Q: The target is a CBS domain-containing protein from Pseudonocardia.

Target sequence: MKAGDIVEQLPTVTTADLVSTAVRLMAQAHLPGLIIVDEQSRPRTVLPGTQVLRLSVPRTHQEDPALVRTIDEPHADAFWQELGDLTVGDCLPRPPARPATVPPEATLLEVAALMARLRSPLVAVVDRAGVLVGAITLERLLRTLAAAEPGG

Starting minibinder: GPSPAEVVRRLRATIARLRRRGVDSERHMGPIFAIVEDLIDRFEAAGVGQDPELEDVLRRYLPHLERI

Backbone model:
Amino acid sequence: MKAGDIVEQLPTVTTADLVSTAVRLMAQAHLPGLIIVDEQSRPRTVLPGTQVLRLSVPRTHQEDPALVRTIDEPHADAFWQELGDLTVGDCLPRPPARPATVPPEATLLEVAALMARLRSPLVAVVDRAGVLVGAITLERLLRTLAAAEPGG
Amino acid sequence: GPSPAEVVRRLRATIARLRRRGVDSERHMGPIFAIVEDLIDRFEAAGVGQDPELEDVLRRYLPHLERI
């Protein structure tokens, strides 16, 4: 069984997309991050969920005590206001994380080794032109390996 | 500061409390809560000390969430 046999069509974003869109996609798909693609659908980098959390802390609360005094419903709205204008490109970590990539012909053991080596719970599957075919999550890989039990 | 286990416990308790108040739907915080819960699950699976960056993010995020 190869990477191409278990690859999933997962949501992606570009650097021009709003971070709020990326947040919703991440949450809906239960993803640890989103692959960021260029206009030719080639993986460029990853937006990690940890970076989303860092950005959702209201900077205005740290710099403006008047805003800190609104700790009920307006406080929750401030999280979305802080994100509302930011694009994915504005918010990439420095240096940007490179996505782990494999061809569809990669074995599942090769995918597992790459995830472990790079500590990446998400691997992009790309064709010969580097265009994204889909992705493999750690959960998908583990479920597949558990169901396939070794021949012994 | 609090132990990693206490940080996780308090994050979960806070999210549960805010969900009972309807903050997830009425203030559209559901996606953020889902991301935090997924990160907590990942942190627990990795084990203490195995992902210090993730631990730091969760620890720093806790007081901001508790203020809501």
């Amino acid at each position: 069984m190869k990477a191409g046999d278990i690859v999933e069509q997962l949501p992606t974003v570009t650097t021009a997309d709003l971070v709020s869109t990326a947040v919703r996609l991440m949450a809906q798909a239960h993803l640890p991050g989103l692959i960021i693609v260029d206009e030719q659908s080639r993986p460029r980098t990853v937006l990690p969920g940890t970076q989303v959390l860092r950005l959702s802390v209201p900077r205005t609360h740290q710099e403006d005590p008047a805003l800190v005094r609104t700790i009920d419903e307006p406080h929750a709205d401030a999280f979305w206001q802080e994100l509302g204008d930011l694009t994915v490109g504005d918010c990439l970590p420095r240096p940007p994380a490179r996505p782990a990539t494999v061809p569809p012909e990669a074995t599942l053991l090769e995918v597992a080794a790459l995830m472990a080596r790079l500590r990446s719970p998400l691997v992009a599957v790309v064709d010969r032109a580097g265009v994204l075919v889909g992705a493999i999550t750690l959960e998908r890989l583990l479920r597949t390996l558990a169901a396939a039990e070794p021949g012994g | 500061g609090p132990s990693p286990a206490e940080v996780v416990r308090r994050l979960r308790a806070t999210i549960a409390r805010l969900r009972r108040r309807g903050v997830d739907s009425e203030r559209h915080m559901g996606p953020i809560f889902a991301i935090v819960e997924d990160l907590i699950d990942r942190f627990e699976a990795a084990g203490v000390g195995q992902d210090p960056e993730l631990e730091d993010v969760l620890r720093r995020y806790l007081p901001h969430l508790e203020r809501i």

A: Every structure and binding outcome here comes from prediction rather than measurement.

Q: What does Val23→Ile + Ile35→Leu do to the binder?

A: The calculation rates it about level, so the starting design remains the reference. Loop residue Val23 grazes target Ala76, while Ile35, in helix 2, nestles among target Val23, Met26, Ala27 and Leu53. Both edits preserve hydrophobic character, but the variant's placement is uncertain.

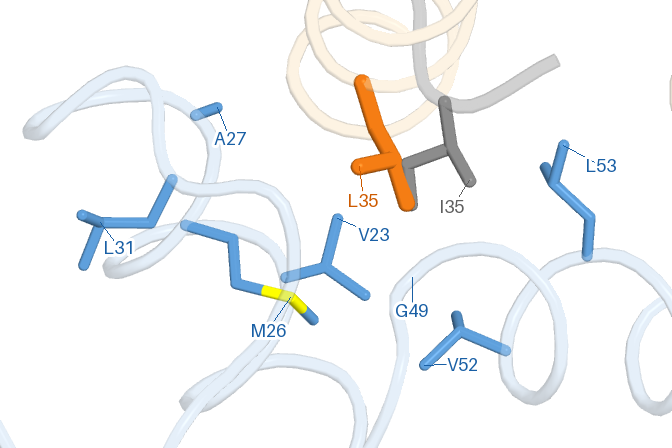
Ile35→Leu near target Val23, Met26, Ala27 and Leu53, with the old side chain gray, the new one orange and target residues blue. In every panel, a dashed line is a polar contact in that particular model; the discussion ignores those that don't recur across predictions.

Q: And Asp38→Phe + Val57→Ala?

A: This is a poorer predicted binder, with no reliable placement. Phenylalanine cannot reproduce Asp38's hydrogen bond to target His30, and alanine offers less surface where helix 3 meets target Thr50, Leu53 and Arg54. Either could matter.

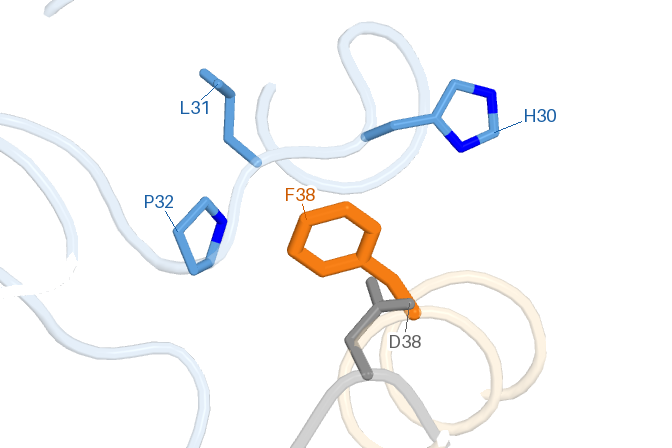
Asp38→Phe beside target His30, Leu31 and Pro32.

Q: What about Pro31→Ile + Asp38→Ser?

A: The calculation disfavors it and leaves its position unsettled. Pro31, early in helix 2, rests against target Arg24 and Trp80. Replacing its rigid ring may disturb that fit, and serine may be too short to reach target His30.

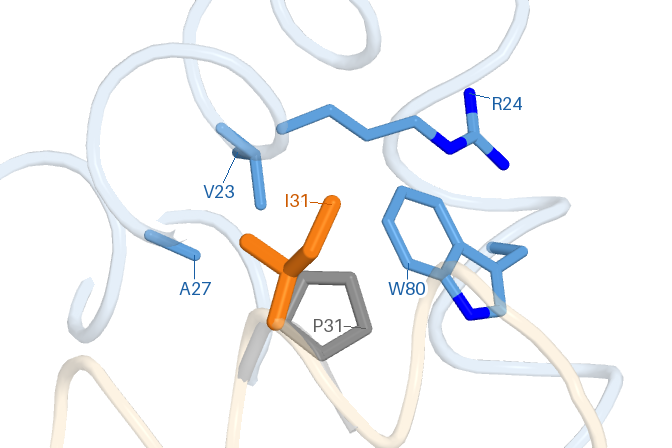
Pro31→Ile, overlaid on the reference pose, near target Arg24 and Trp80.

Q: How does Glu53→Gln + Leu58→Asp fare?

A: It is disfavored, and its contacts are uncertain. Glutamine removes the charge behind Glu53's salt bridge to target Arg54. Leu58 has no consistent target contact, but aspartate there might destabilize helix 3.

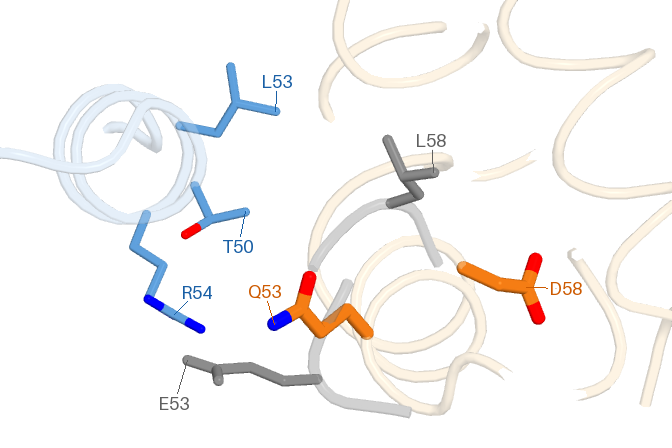
Glu53→Gln + Leu58→Asp, overlaid on the reference pose, near target Leu53 and Arg54.

Q: And Pro31→Leu + Val48→Ile?

A: The result is a poorer predicted binder that cannot be placed reliably. Loop residue Val48 has no lasting target contact, so suspicion falls again on losing the proline, though neither edit is isolated.

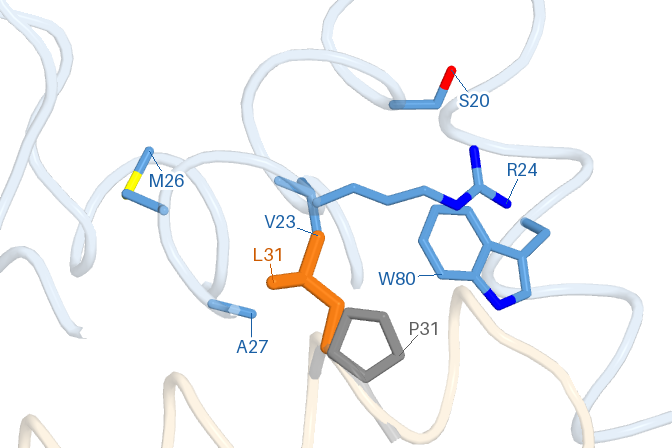
Pro31→Leu, overlaid on the reference pose, near target Val23, Arg24 and Trp80.

Q: What comes of Ala34→Leu + His64→Glu?

A: The pair is disfavored, with no dependable pose. Leucine may crowd target Ala27, which Ala34 touches, while glutamate puts a charge where His64 meets the target's hydrophobic Val57.

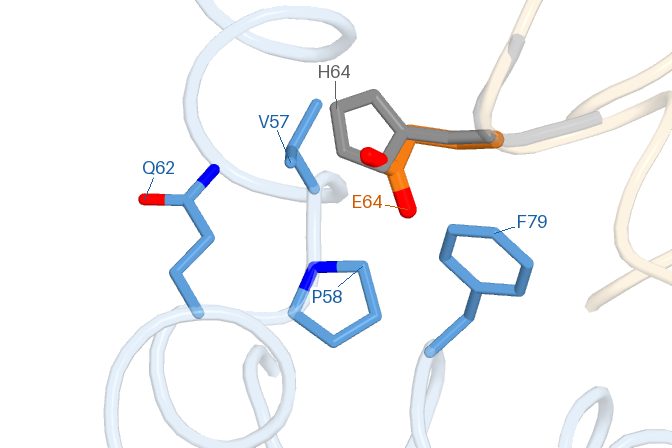
His64→Glu, overlaid on the reference pose, near target Val57 and Pro58.

Q: And Arg27→His + Ile32→Val?

A: Predicted binding is essentially unchanged, and the reference stays. His27 keeps the loop's contact with target Ala76 but loses the salt bridge to target Glu73 and the backbone hydrogen bond to target Trp80. Binder Tyr61 also loses its bond to target Ser56. Val32 sits more firmly against target Trp80 than Ile32 does, perhaps compensating.

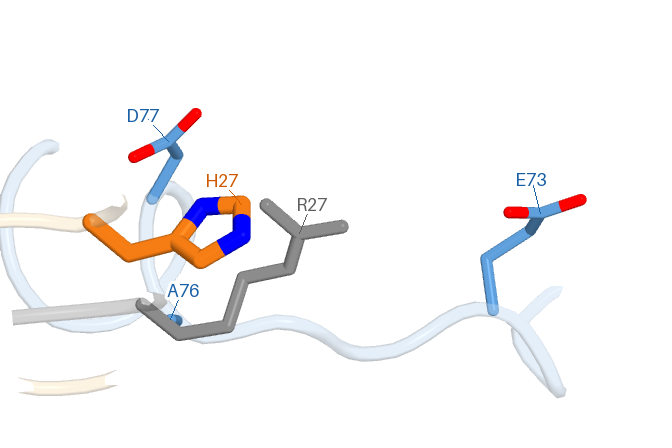
Arg27→His near target Glu73, Ala76 and Asp77.

Q: What about Arg42→Gln + Val57→Leu?

A: This is a better predicted binder and becomes the reference. Leu57 keeps valine's contacts with target Thr50, Leu53 and Arg54, and may fill that space better or steady helix 3. Gln42 only brushes target Pro32, which arginine leans against. The binder also shifts, losing contacts with target Ala76 and Phe79, so the cause is unclear.

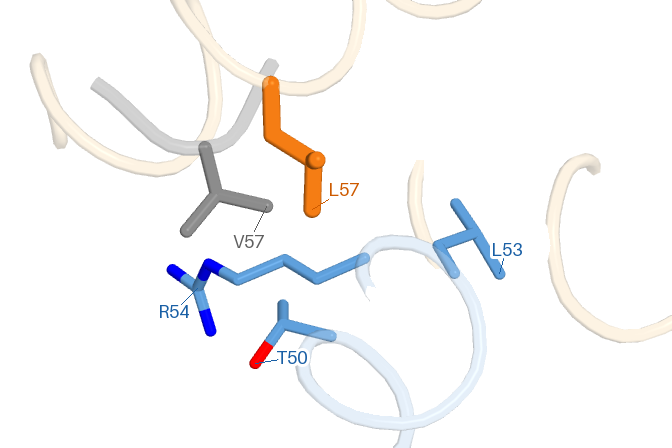
Val57→Leu beside target Thr50, Leu53 and Arg54.

Q: And Tyr61→Trp + Leu65→Tyr?

A: The calculation favors these helix 3 edits, and both carry forward. Trp61 retains contact with target Leu53 and Val57 and adds a hydrogen bond to target Ser56. Unlike Leu65, which has no steady partner, Tyr65 bonds to that serine's backbone and meets target Trp80. Aromatics with polar groups plausibly suit this mixed surface. As the pose shifts, binder Pro31 gains contact with target Arg24, and binder Leu58 with target Leu53.

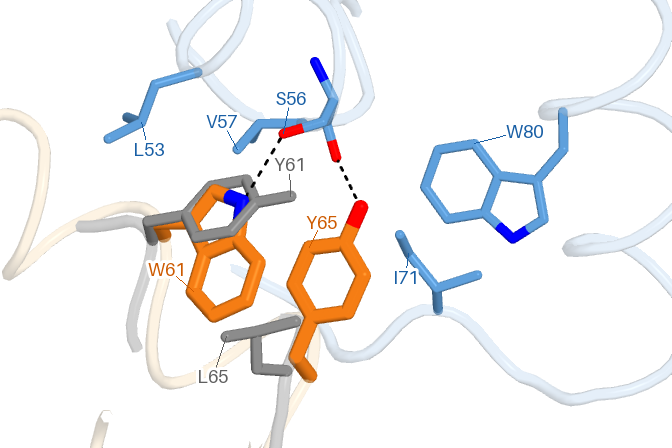
Tyr61→Trp + Leu65→Tyr near target Leu53, Ser56, Val57 and Trp80.

Q: How does Arg27→Lys + Ile68→Asn fare?

A: It is a far poorer predicted binder, with an unresolved pose. In the reference, Arg27 forms a salt bridge with target Asp77, and terminal Ile68 has no stable target contact. Since lysine keeps the charge, the contacts do not explain so large a drop.

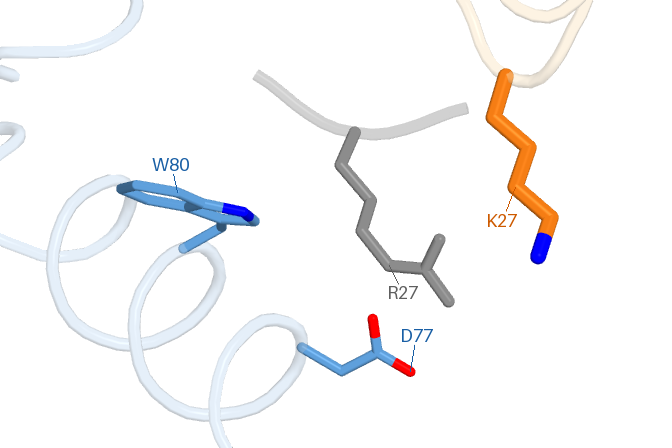
Arg27→Lys, overlaid on the reference pose, near target Asp77 and Trp80.

Q: And Arg27→Ser + Leu39→Ile?

A: The calculation favors it, making it the reference. Ser27 gives up the salt bridge and just skims target Trp80, so that bridge appears dispensable. Ile39, in helix 2, keeps leucine's contacts with target Thr50 and Leu53. Its different branching may fit better, but neither edit can be credited alone.

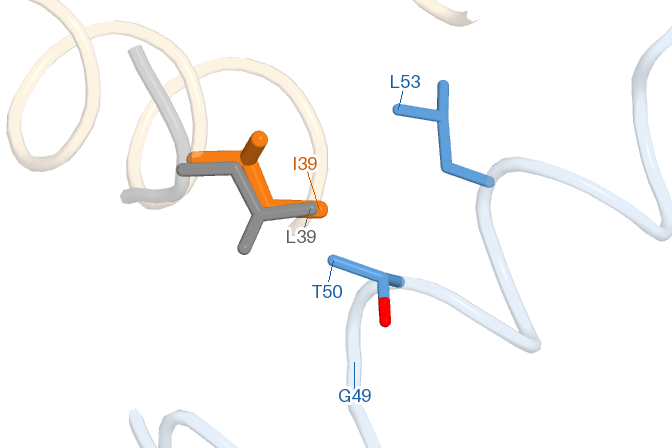
Leu39→Ile beside target Gly49, Thr50 and Leu53.

Q: What about Val36→Ala + Leu54→Phe?

A: It is strongly disfavored. Ala36 still touches target Leu53, while Phe54 trades light contact with target Thr50 and Leu53 for firmer contact with Thr50. Contacts appear with target Trp80 and Gly49, but binder Pro31 leaves target Val23 and binder Leu58 leaves target Leu53. Moving bulk between the helices may distort their shared hydrophobic face.

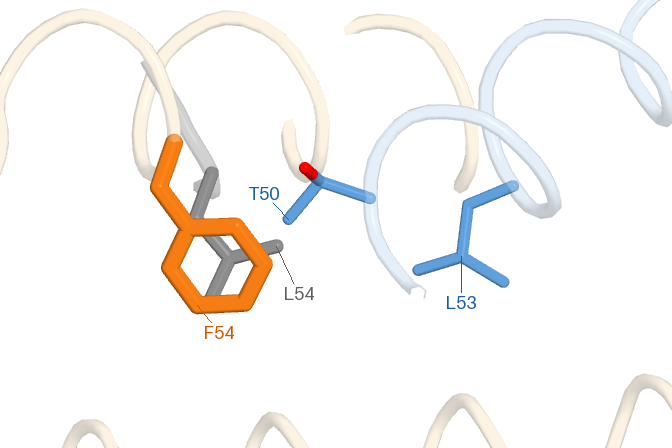
Leu54→Phe near target Thr50 and Leu53.

Q: And Gln42→Arg + Gln50→Glu?

A: This gives a better predicted binder and a new reference. Restored Arg42 lies against target Pro32, which glutamine only grazes, and hydrogen-bonds to the backbone of target His30. Its reach may help. Loop position 50 has no steady target contact either way, though its new charge could contribute.

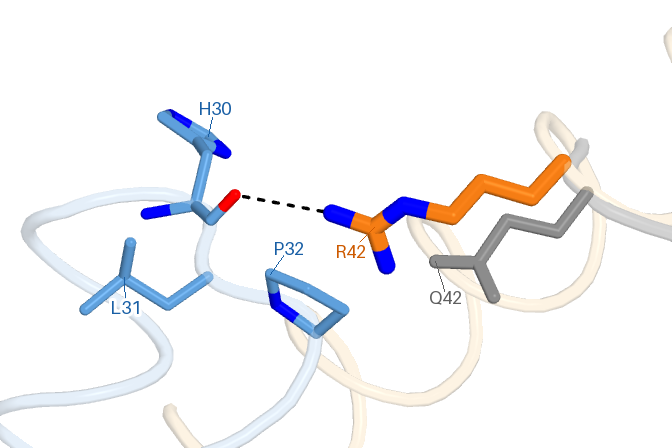
Gln42→Arg beside target His30, Leu31 and Pro32.

Q: What comes of Ala34→Arg + Leu57→Arg?

A: The calculation heavily disfavors it. The binder adopts a different pose, with position 34 losing its light touch on target Ala27. Arg57 ends up near the like-charged target Lys2, without leucine's contacts with target Leu53 and Arg54. That hydrophobic, positively charged patch probably suits arginine poorly.

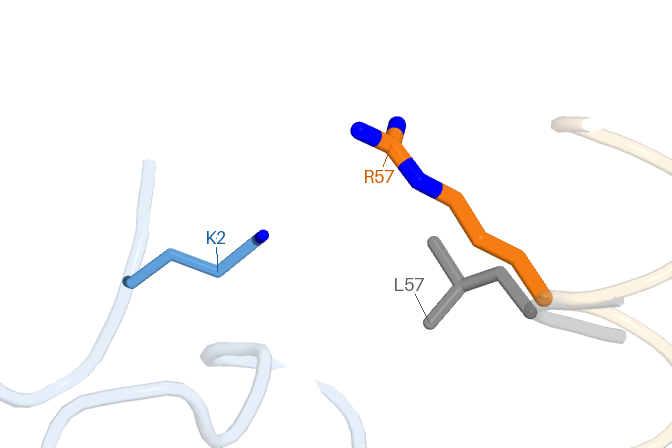
Leu57→Arg near target Lys2, with the old binder overlaid on the new pose.

Q: And Ala34→Gly + Arg42→Leu?

A: This is a much poorer predicted binder, without a trustworthy pose. Leucine cannot make arginine's hydrogen bond to target His30, and flexible glycine may loosen helix 2 beside target Ala27.

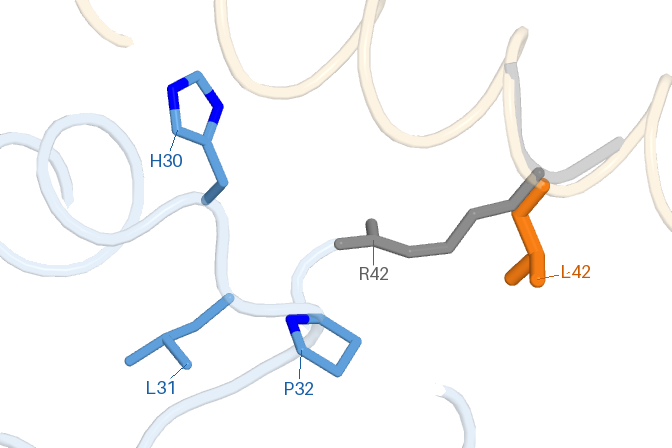
Arg42→Leu, overlaid on the reference pose, near target His30 and Pro32.

Q: How about Ile32→Leu + Leu57→Ala?

A: It is sharply disfavored, and its placement is uncertain. Ile32 contacts target Val52, where leucine may fit differently. Alanine strips away much of the side chain meeting target Leu53 and Arg54. Both rounds with Ala57 fare worse, suggesting that size matters there, although each includes another edit.

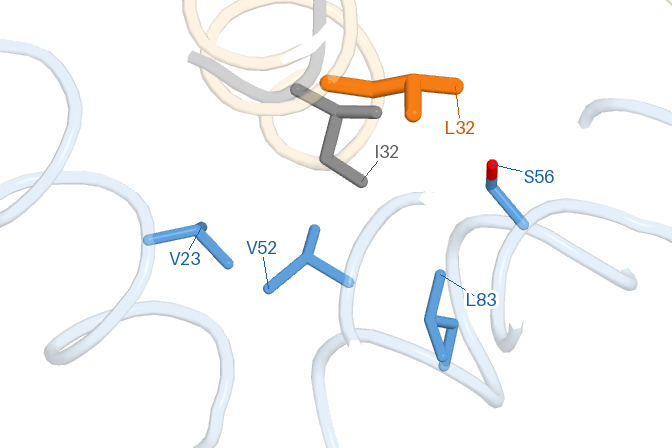
Ile32→Leu, overlaid on the reference pose, near target Val23, Val52 and Ser56.

Q: And Pro31→Ile + Glu53→Asp?

A: A far poorer predicted binder results. Ile31 keeps proline's contacts with target Val23 and Arg24 and adds target Trp80, while neither acid at binder position 53 steadily engages the target. However, binder Ile35 loses target Gly49, and binder Val36 and Leu58 lose target Leu53, suggesting a looser central fit.

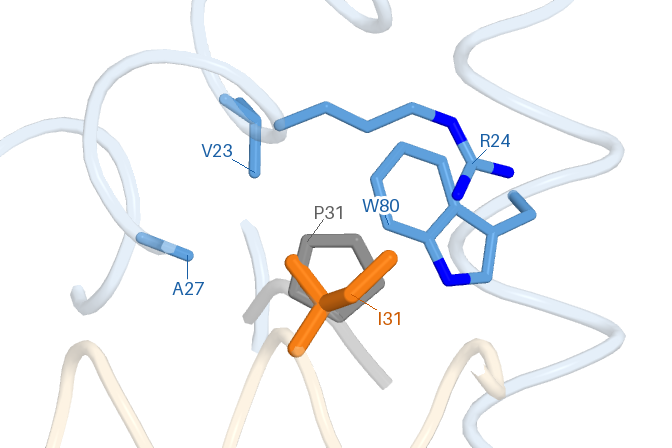
Pro31→Ile near target Val23, Arg24 and Trp80.

Q: Which design comes out best overall?

A: The reference carrying Arg27→Ser + Leu39→Ile + Gln50→Glu + Val57→Leu + Tyr61→Trp + Leu65→Tyr, with Arg42 restored. It is a far better predicted binder than the start, and its interface is confidently modelled.

Final sequence: GPSPAEVVRRLRATIARLRRRGVDSESHMGPIFAIVEDIIDRFEAAGVGEDPELEDLLRRWLPHYERI

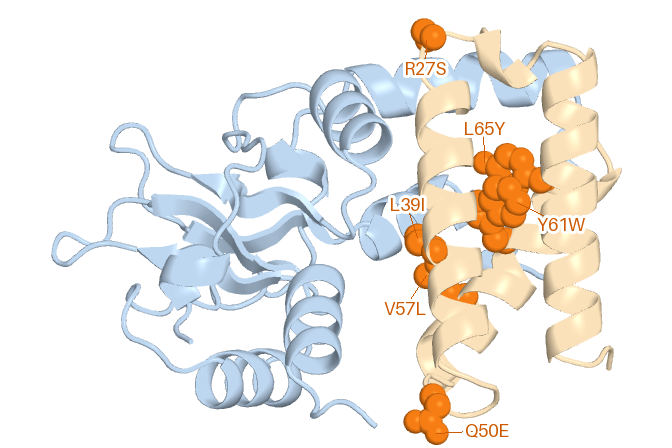
The final complex, with the target pale blue, the binder pale orange and side chains that differ from the start as orange spheres.

Q: What does this target want from a binder?

A: The predictions favor a closely fitted hydrophobic face across helices 2 and 3. Binder Val36, Ile39, Leu57 and Leu58 gather around target Leu53, Ile32 meets target Val52, and Pro31 and Ile35 cover the target helix around Val23.

At the edges, they favor side chains that both pack and hydrogen-bond. Binder Trp61 and Tyr65 bond to target Ser56, and Tyr65 also to target Trp80, while binder Asp38 and Arg42 hold target His30.

Because the edits come in pairs, the cautions are inferences. The calculation disfavors designs that replace binder Pro31, Ala34 or Asp38, put alanine or arginine at binder position 57, or move bulk from position 36 to 54. An added peripheral contact does not appear to make up for looser packing around target Leu53.